# Mutations in a minibinder against phosphoenolpyruvate guanylyltransferase

The starting design was a 63-residue helical minibinder modelled against phosphoenolpyruvate guanylyltransferase from a Chloroflexota bacterium. All structures and outcomes were computed, and none was tested by experiment.

Target sequence: MPATGWRAGMQYDQHMHVRVVVPHRGLEAAKTRLASVLSPDERGDLAARLLRRVLRTAHQVVPDVVVISPSADLAILVEESSGRLLVQRGMGLNTGLDQAREEAMKEGVDTLLVLHGDLPELDAPDVEALLAAVPSGGGGGVAIAPDRRGTGTNGLALRPPDAITFRFGTDSFAAHRAAAESAGVRFAIVQRPSLAFDLDTPEDLDEWLRSGVTA

Starting design: MKKIILTKEEIIKEYAELRKTGDYKKLLRKVALALIKDPDLNKKKAMDIVSDFLGEWKARREQ

Modelled complex:
Amino acid sequence: MPATGWRAGMQYDQHMHVRVVVPHRGLEAAKTRLASVLSPDERGDLAARLLRRVLRTAHQVVPDVVVISPSADLAILVEESSGRLLVQRGMGLNTGLDQAREEAMKEGVDTLLVLHGDLPELDAPDVEALLAAVPSGGGGGVAIAPDRRGTGTNGLALRPPDAITFRFGTDSFAAHRAAAESAGVRFAIVQRPSLAFDLDTPEDLDEWLRSGVTA
Amino acid sequence: MKKIILTKEEIIKEYAELRKTGDYKKLLRKVALALIKDPDLNKKKAMDIVSDFLGEWKARREQ
Repeated sequence: MPATGWRAGMQYDQHMHVRVVVPHRGLEAAKTRLASVLSPDERGDLAARLLRRVLRTAHQVVPDVVVISPSADLAILVEESSGRLLVQRGMGLNTGLDQAREEAMKEGVDTLLVLHGDLPELDAPDVEALLAAVPSGGGGGVAIAPDRRGTGTNGLALRPPDAITFRFGTDSFAAHRAAAESAGVRFAIVQRPSLAFDLDTPEDLDEWLRSGVTA
Repeated sequence: MKKIILTKEEIIKEYAELRKTGDYKKLLRKVALALIKDPDLNKKKAMDIVSDFLGEWKARREQ
């Protein structure tokens, strides 16, 4: 019996193994930029709520979902949301993603999809669109989903999983695009409002509300 | 007690005035708490929260 790739939207490639990886710092360090609006406990609750949504939404499309985090405290939340926790050995977001990629490649993953854990409007069509956008063909490919400011990266799909170097951090959208160009890897840009909205600051909430008020 | 029902133009005006006051953080907090409690909160539901808040805020200022 050939292995299946992913469940929803699968009409052409039932043998592809897709893994979603969600990097997360942990609940205790969560959402510190919302301290002017929420208590520490409320910030942890919000972070948990956002992570749970991302995991459950991803799992509607891709059965293999992993959280990479230095915090072992996420284990119960992640397992309740049908994911698996991989405890990060080293410091930093990109170091954790490198570890998760290494595991994925050892386990035969063909496509790696990185999603941030703070996407309150993420929906199954967003996950499907990212995976579908990865350019086909023998040279490998990357699909990049920017944040709404066009500076960060909220989603990054890679086939093969090591198609480019991870460059999350300041100006990561431009950095990931440059990494693809430098590696000679084809890429597509995926711009979807629900995928582009990440929630980290009071200004994020303000911008979201203002767009609704003026619409 | 009845809520003041605001027109779209009134919502735009009252929102802009609220953002200049200390009560703006109360609105942001109310929306953030709704995100915690409602897994399916979307912009439309958030706008209901905003409209209700602004109607109550306007009513308090007119008394």

The binder's three helices lay against two parts of the target. Helices 1 and 3 and the first half of helix 2 met the C-terminal stretch from target Pro202 to Ala215, which included the hydrophobic Leu205, Trp208, Leu209 and Val213 and the acidic Asp206. The rest of helix 2 and the following loop met target Val37, Leu38 and the helix bearing Glu42, Leu46 and Arg49. Each design was made from, and compared with, the running best, initially this starting design. All mutations were in the binder.

Design 1. Mutating lysine 43 to tyrosine in helix 3 weakened predicted binding. The ring packed on target Trp208 and Gly212, as lysine had, but the hydrogen bond to Ser211 gave way to one with the Gly212 backbone. Backbone bonds to target Arg49 also shifted, lost from binder Leu35 and Pro39 and gained by Ile36. A rigid ring may have suited this polar contact less well than a flexible chain. Lys43 stayed.

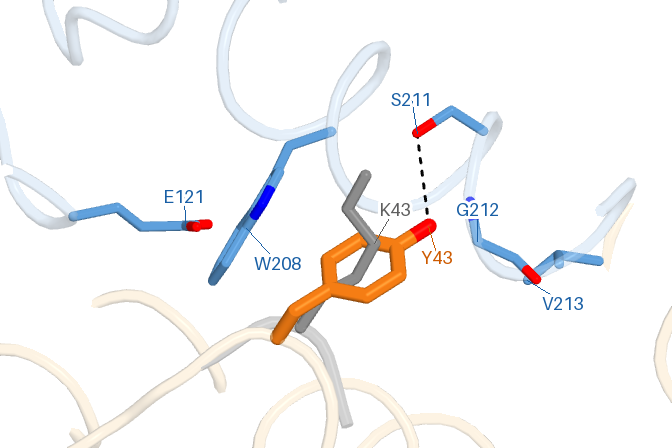
Lysine 43 to tyrosine beside target Trp208, Ser211 and Gly212, with the old side chain gray, the new one orange and target residues blue. The close-ups each come from a single predicted structure, whose polar contacts are dashed; the discussion ignores those that don't recur across predictions.

Design 2. Lysine 8 to arginine, lysine 25 to tyrosine, aspartate 38 to isoleucine and proline 39 to tryptophan together ranked far worse. Lys8 had hydrogen-bonded to the backbone of target Ala215, Lys25 had only grazed Ser36, and the backbones of loop residues Asp38 and Pro39 had bonded to Arg49. The mutant could not be placed reliably on the target, so its contacts were unknown. Two bulky hydrophobic residues may have distorted the loop, but no single mutation could be blamed, and none was kept.

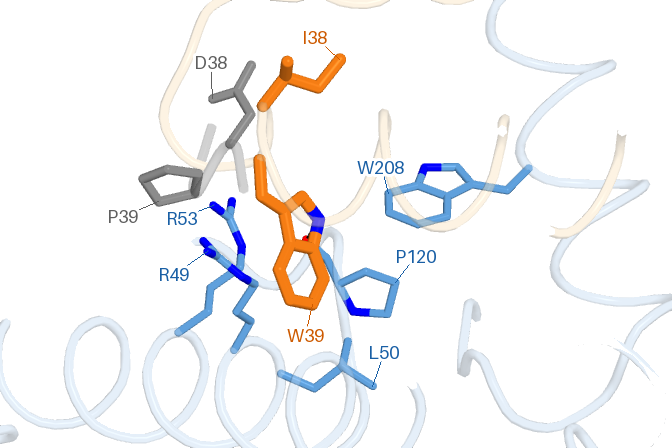
Aspartate 38 to isoleucine and proline 39 to tryptophan, with target Arg49, Arg53 and Trp208.

Design 3. Changing aspartate 40 to glutamate was predicted to be harmless but brought no gain. This loop residue went from brushing target Arg49 to brushing Arg53. Neither acid formed a salt bridge, which suggested a peripheral position, and Asp40 was retained.

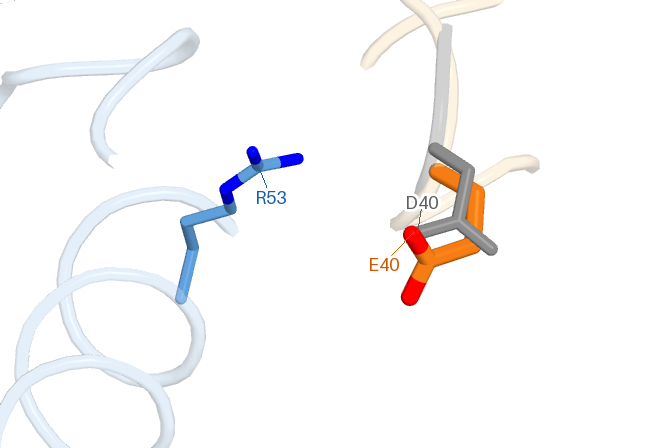
Aspartate 40 to glutamate near target Arg53.

Design 4. With tyrosine 24 to glutamine, arginine 29 to lysine, leucine 35 to phenylalanine and lysine 43 to glycine, the modelled interaction became weaker. Gln24 kept the hydrogen bond to target Asp206 without the ring's packing. Lys29 kept the Glu42 salt bridge and Val37 packing but not the bond to the Val37 backbone. Phe35 added packing on target Pro120 and Trp208 while losing a backbone bond to Arg49. Gly43, having no side chain, gave up the packing on Trp208 and Gly212 and the Ser211 bond. That loss was a plausible cause, though it was not isolated, and the set was dropped.

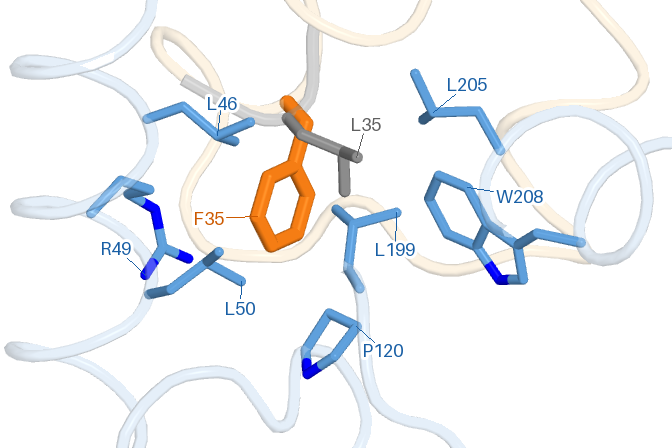
Leucine 35 to phenylalanine among target Leu46, Arg49, Pro120 and Trp208.

Design 5. The single mutation of leucine 28 to phenylalanine made predicted binding much weaker. From helix 2, leucine had packed on target Pro202, Leu205 and Asp206. Phenylalanine kept Pro202 and Leu205, left Asp206 and reached Leu34 and Val37. These contacts did not explain so large a penalty, although the broad ring may have kept the helix from seating well. Leu28 remained.

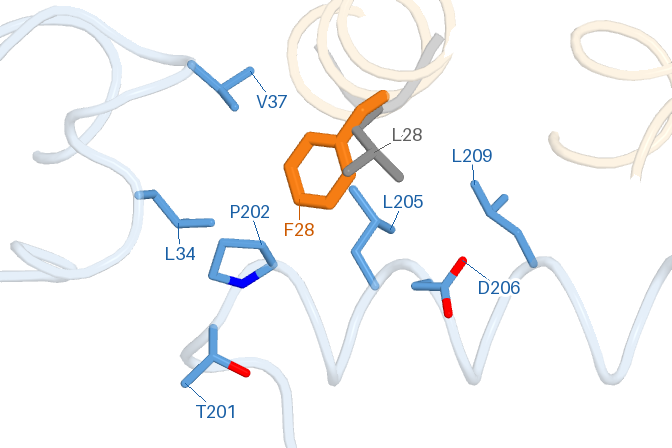
Leucine 28 to phenylalanine, with target Leu34, Val37, Pro202, Leu205 and Asp206.

Design 6. Combining isoleucine 12 to tyrosine, arginine 29 to lysine, leucine 41 to glutamate and alanine 46 to glycine was predicted to be very harmful. Tyr12 added target Thr214 to its Val213 contact, while Lys29 lost Val37 and held only the Glu42 salt bridge. Leu41 and Ala46 had both packed on target Trp208, but Glu41 made no lasting contact and Gly46 scarcely reached it. Binder Tyr15 and Arg19 also lost some packing. Uncovering the tryptophan probably contributed, and glycine may have loosened helix 3. The running best was unchanged.

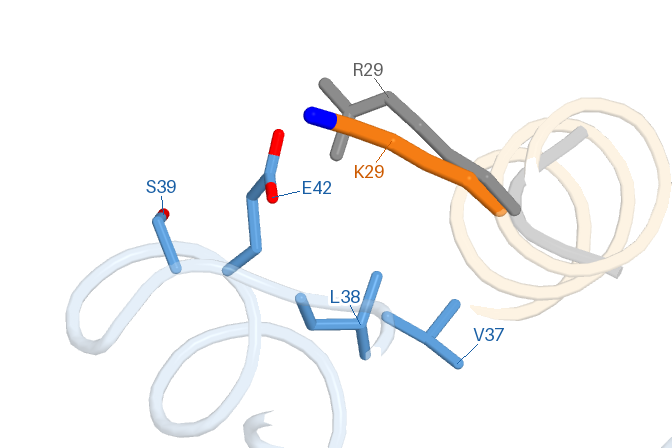
Arginine 29 to lysine beside target Val37 and Glu42.

Design 7. Replacing lysine 43 with glutamine strengthened predicted binding. Glutamine preserved the packing on target Trp208 and Gly212 and the bond to Ser211. It added a hydrogen bond to the Trp208 backbone, and its own backbone bonded to target Glu121. A neutral amide can both donate and accept hydrogen bonds, which may have suited this site better than lysine or tyrosine. This design became the running best.

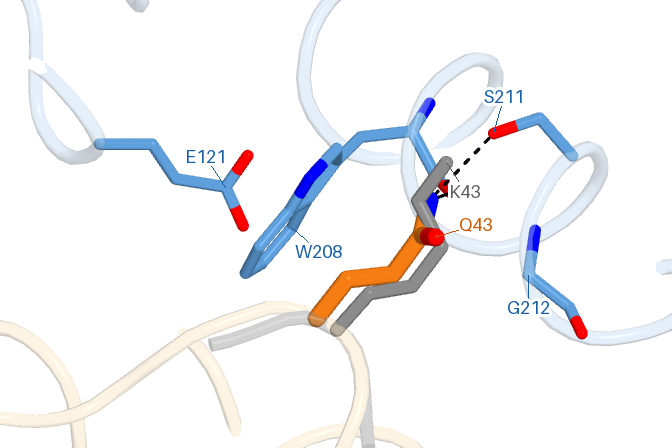
Lysine 43 to glutamine, with target Glu121, Trp208, Ser211 and Gly212.

Design 8. A design carrying isoleucine 12 to phenylalanine, tyrosine 24 to threonine, glutamine 43 to lysine and methionine 47 to aspartate ranked far below the running best. Phe12 moved from target Val213 to Thr214, and the short Thr24 lost hold of Asp206. Lys43 kept its Trp208 contacts but lost Glu121, Ser211 and Gly212. Met47 had covered target Leu209, Gly212 and Val213, whereas Asp47 packed only on Gly212. Reversing the previous gain and putting a charge beside a hydrophobic patch were both likely costs. All four mutations were discarded.

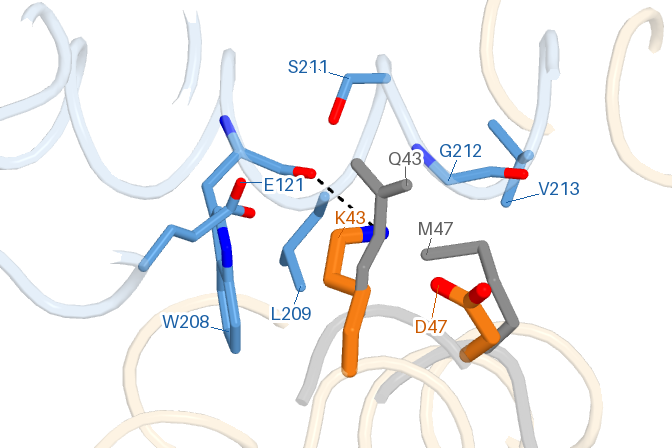
Glutamine 43 to lysine and methionine 47 to aspartate, with target Trp208, Leu209, Gly212 and Val213.

Design 9. After tyrosine 24 to arginine, leucine 35 to arginine, leucine 41 to tryptophan and alanine 46 to arginine, predicted binding was far weaker. Tyr24 had engaged target Asp206, the Leu35 backbone had bonded to Arg49, and Leu41 and Ala46 had rested on Trp208. No dependable model of the new complex emerged. Crowding around Trp208 or repulsion from target Arg49 and Arg53 was conceivable, but neither could be confirmed. Nothing was carried forward.

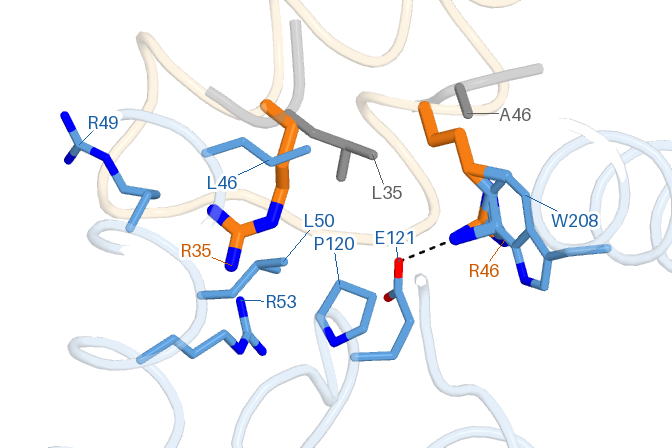
Leucine 35 to arginine and alanine 46 to arginine, with target Arg49, Arg53 and Trp208.

Design 10. On its own, arginine 29 to tryptophan sharply weakened the modelled interaction. Tryptophan still packed on target Val37 but lost the bond to its backbone, and the salt bridge with Glu42 became a neutral hydrogen bond. The position appeared to favor a flexible, positive side chain facing this glutamate, so Arg29 stayed.

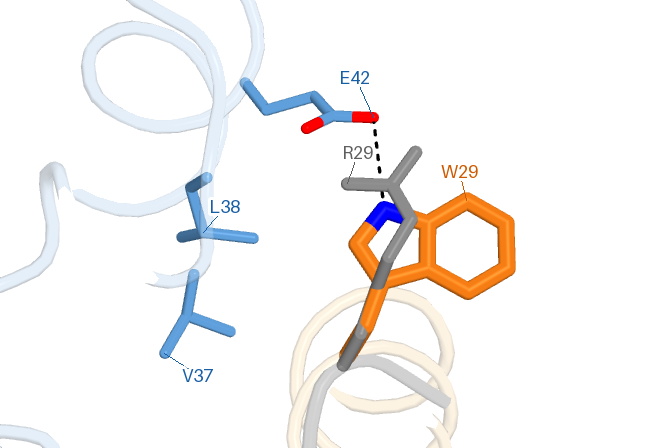
Arginine 29 to tryptophan, with target Val37, Leu38 and Glu42.

Design 11. Shortening isoleucine 12 to valine left the ranking essentially unchanged. Both branched side chains packed on target Val213 from helix 1, so the extra carbon seemed dispensable. The running best kept Ile12.

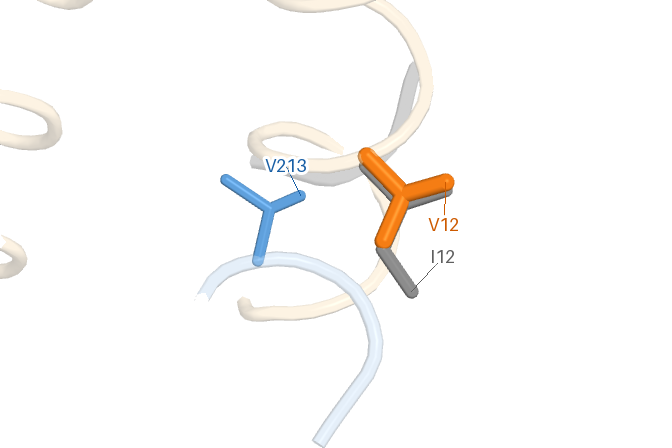
Isoleucine 12 to valine against target Val213.

Design 12. Tyrosine 24 to methionine, arginine 29 to lysine, alanine 32 to leucine and leucine 35 to phenylalanine, all in helix 2, were together predicted to be helpful. Met24 packed on target Asp206 without the hydrogen bond, and Lys29 kept the Glu42 salt bridge and Val37 packing. Ala32 had packed only on target Leu38, whereas Leu32 also reached Leu34, Val37, Leu199 and Leu205. Phe35 traded a backbone bond to Arg49 for packing on Pro120, Leu199 and Trp208. Better filling of this hydrophobic surface was the likely benefit. No mutation could be credited alone, however, and Lys29 and Phe35 had both appeared in the lower-ranked design 4. All four joined Gln43 in the new running best.

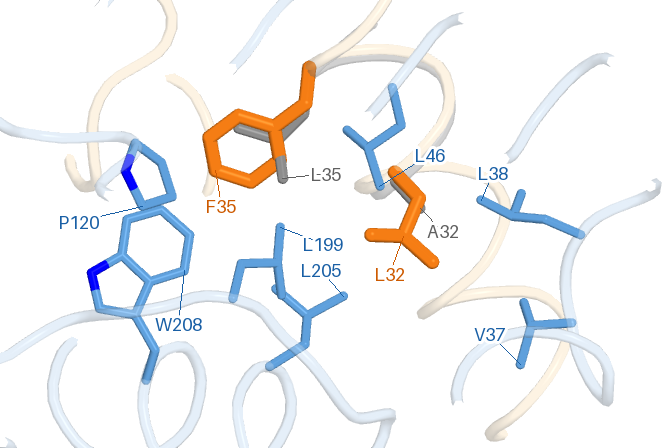
Alanine 32 to leucine and leucine 35 to phenylalanine, with target Leu38, Pro120, Leu199, Leu205 and Trp208.

Design 13. Predicted binding hardly moved when isoleucine 36 was changed to valine. The smaller residue lost packing on target Glu42 but kept Asp45, Leu46 and the backbone bond to Arg49, apparently enough at this end of helix 2. Ile36 was left in place.

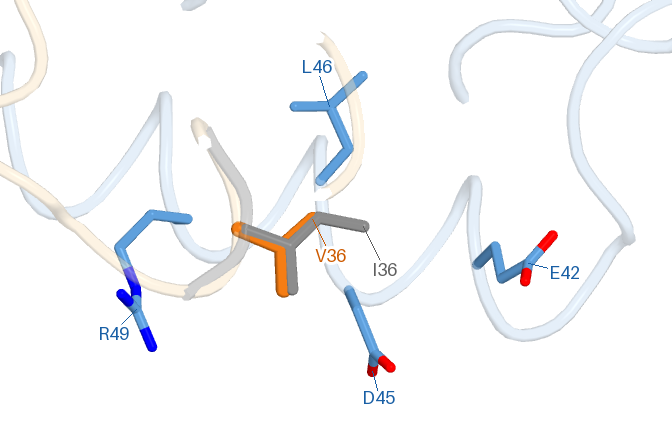
Isoleucine 36 to valine, with target Glu42, Asp45, Leu46 and Arg49.

Design 14. Mutating isoleucine 11 to valine, tyrosine 15 to arginine, arginine 19 to lysine and leucine 32 to glutamate gave a much worse ranking. Val11 still packed on target Val213. Arg15 gained a salt bridge with Asp206, but lost the tyrosine's packing on Leu209 and Val213 and brought a positive charge close to target Arg210. Lys19 kept its Asp206 salt bridge without arginine's packing. Glu32 retained only Leu38 and Leu205, placing a carboxylate among hydrophobic residues. The charges at positions 15 and 32 were the likeliest causes, though neither was tested alone, and the set was not adopted.

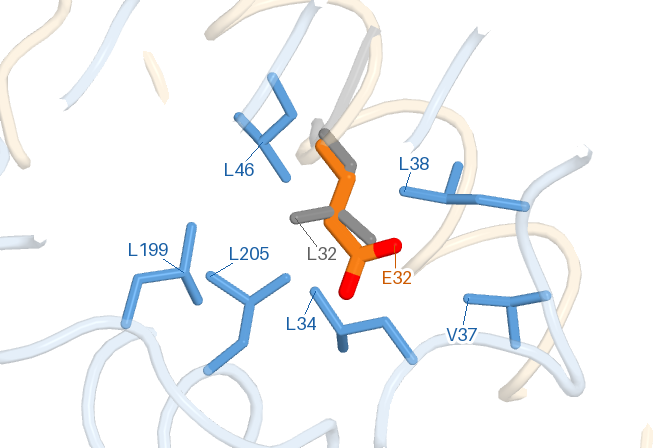
Leucine 32 to glutamate among target Leu34, Val37, Leu38, Leu199 and Leu205.

Design 15. Enlarging alanine 46 to methionine was predicted to be harmful. Methionine added target Leu209 to the existing Trp208 contact, but helix 2 rearranged its contacts. Binder Val31 lost target Leu205 and Leu32 lost Val37 and Leu199, while Leu32 and Phe35 gained Leu46 and Phe35 bonded through its backbone to Arg49. The longer side chain may have nudged the binder out of its better fit. Ala46 was kept.

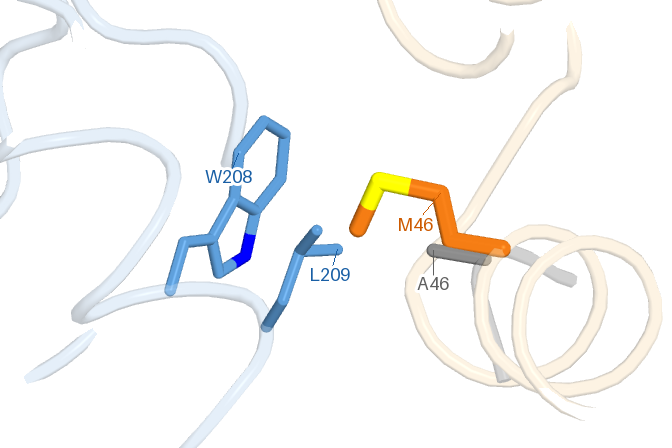
Alanine 46 to methionine beside target Trp208 and Leu209.

Design 16. Isoleucine 11 to leucine was predicted to be neutral. Either isomer packed on target Val213, suggesting that the exact branching mattered little, and Ile11 was retained.

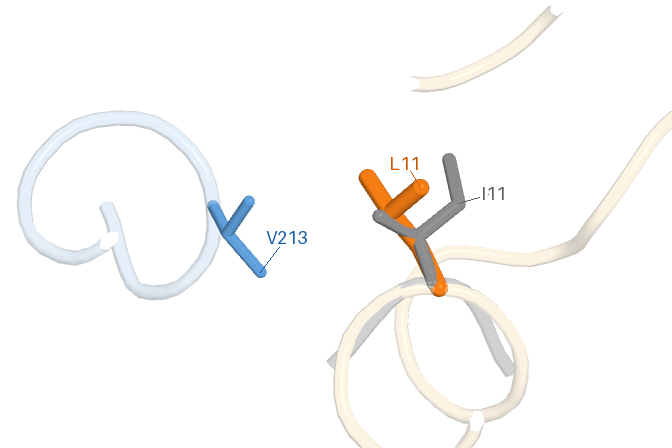
Isoleucine 11 to leucine against target Val213.

The best design overall was design 12, which ranked far better than the start and had a confidently predicted interface. It carried lysine 43 to glutamine, tyrosine 24 to methionine, arginine 29 to lysine, alanine 32 to leucine and leucine 35 to phenylalanine.

Final design: MKKIILTKEEIIKEYAELRKTGDMKKLLKKVLLAFIKDPDLNQKKAMDIVSDFLGEWKARREQ

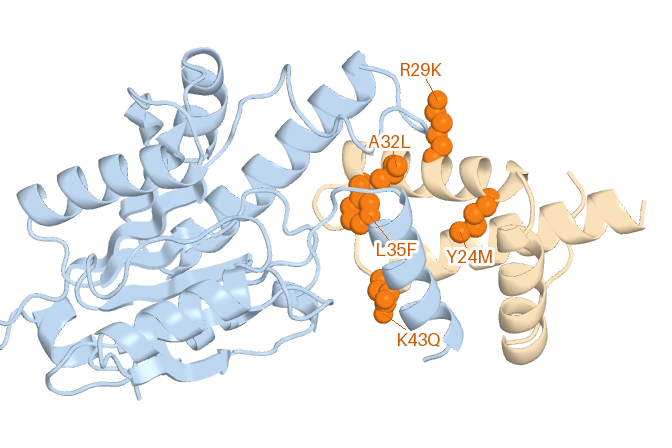
The whole final complex, with the target pale blue, the binder pale orange and side chains that differ from the start as orange spheres.

The predictions favored a closely fitted hydrophobic center. Binder Leu28, Val31, Leu32 and Phe35 covered the surface around target Leu38, Leu199, Leu205 and Trp208, with the support for Leu32 and Phe35 coming only from combined mutations. Binder Tyr15, Ala46, Met47 and Val50 packed along target Trp208, Leu209 and Val213, and similar aliphatic residues were interchangeable at positions 11, 12 and 36. Around this center, the models favored glutamine at 43 bonding to target Trp208 and Ser211, a positive residue at 29 facing Glu42, and Tyr15 and Arg19 engaging Asp206. They disfavored aromatic rings at 28, 29 and 43 and methionine at 46, even where these added contacts. Charges at 32, 35 or 47 and glycine at 43 or 46 also appeared best avoided, although that evidence came from designs with several mutations.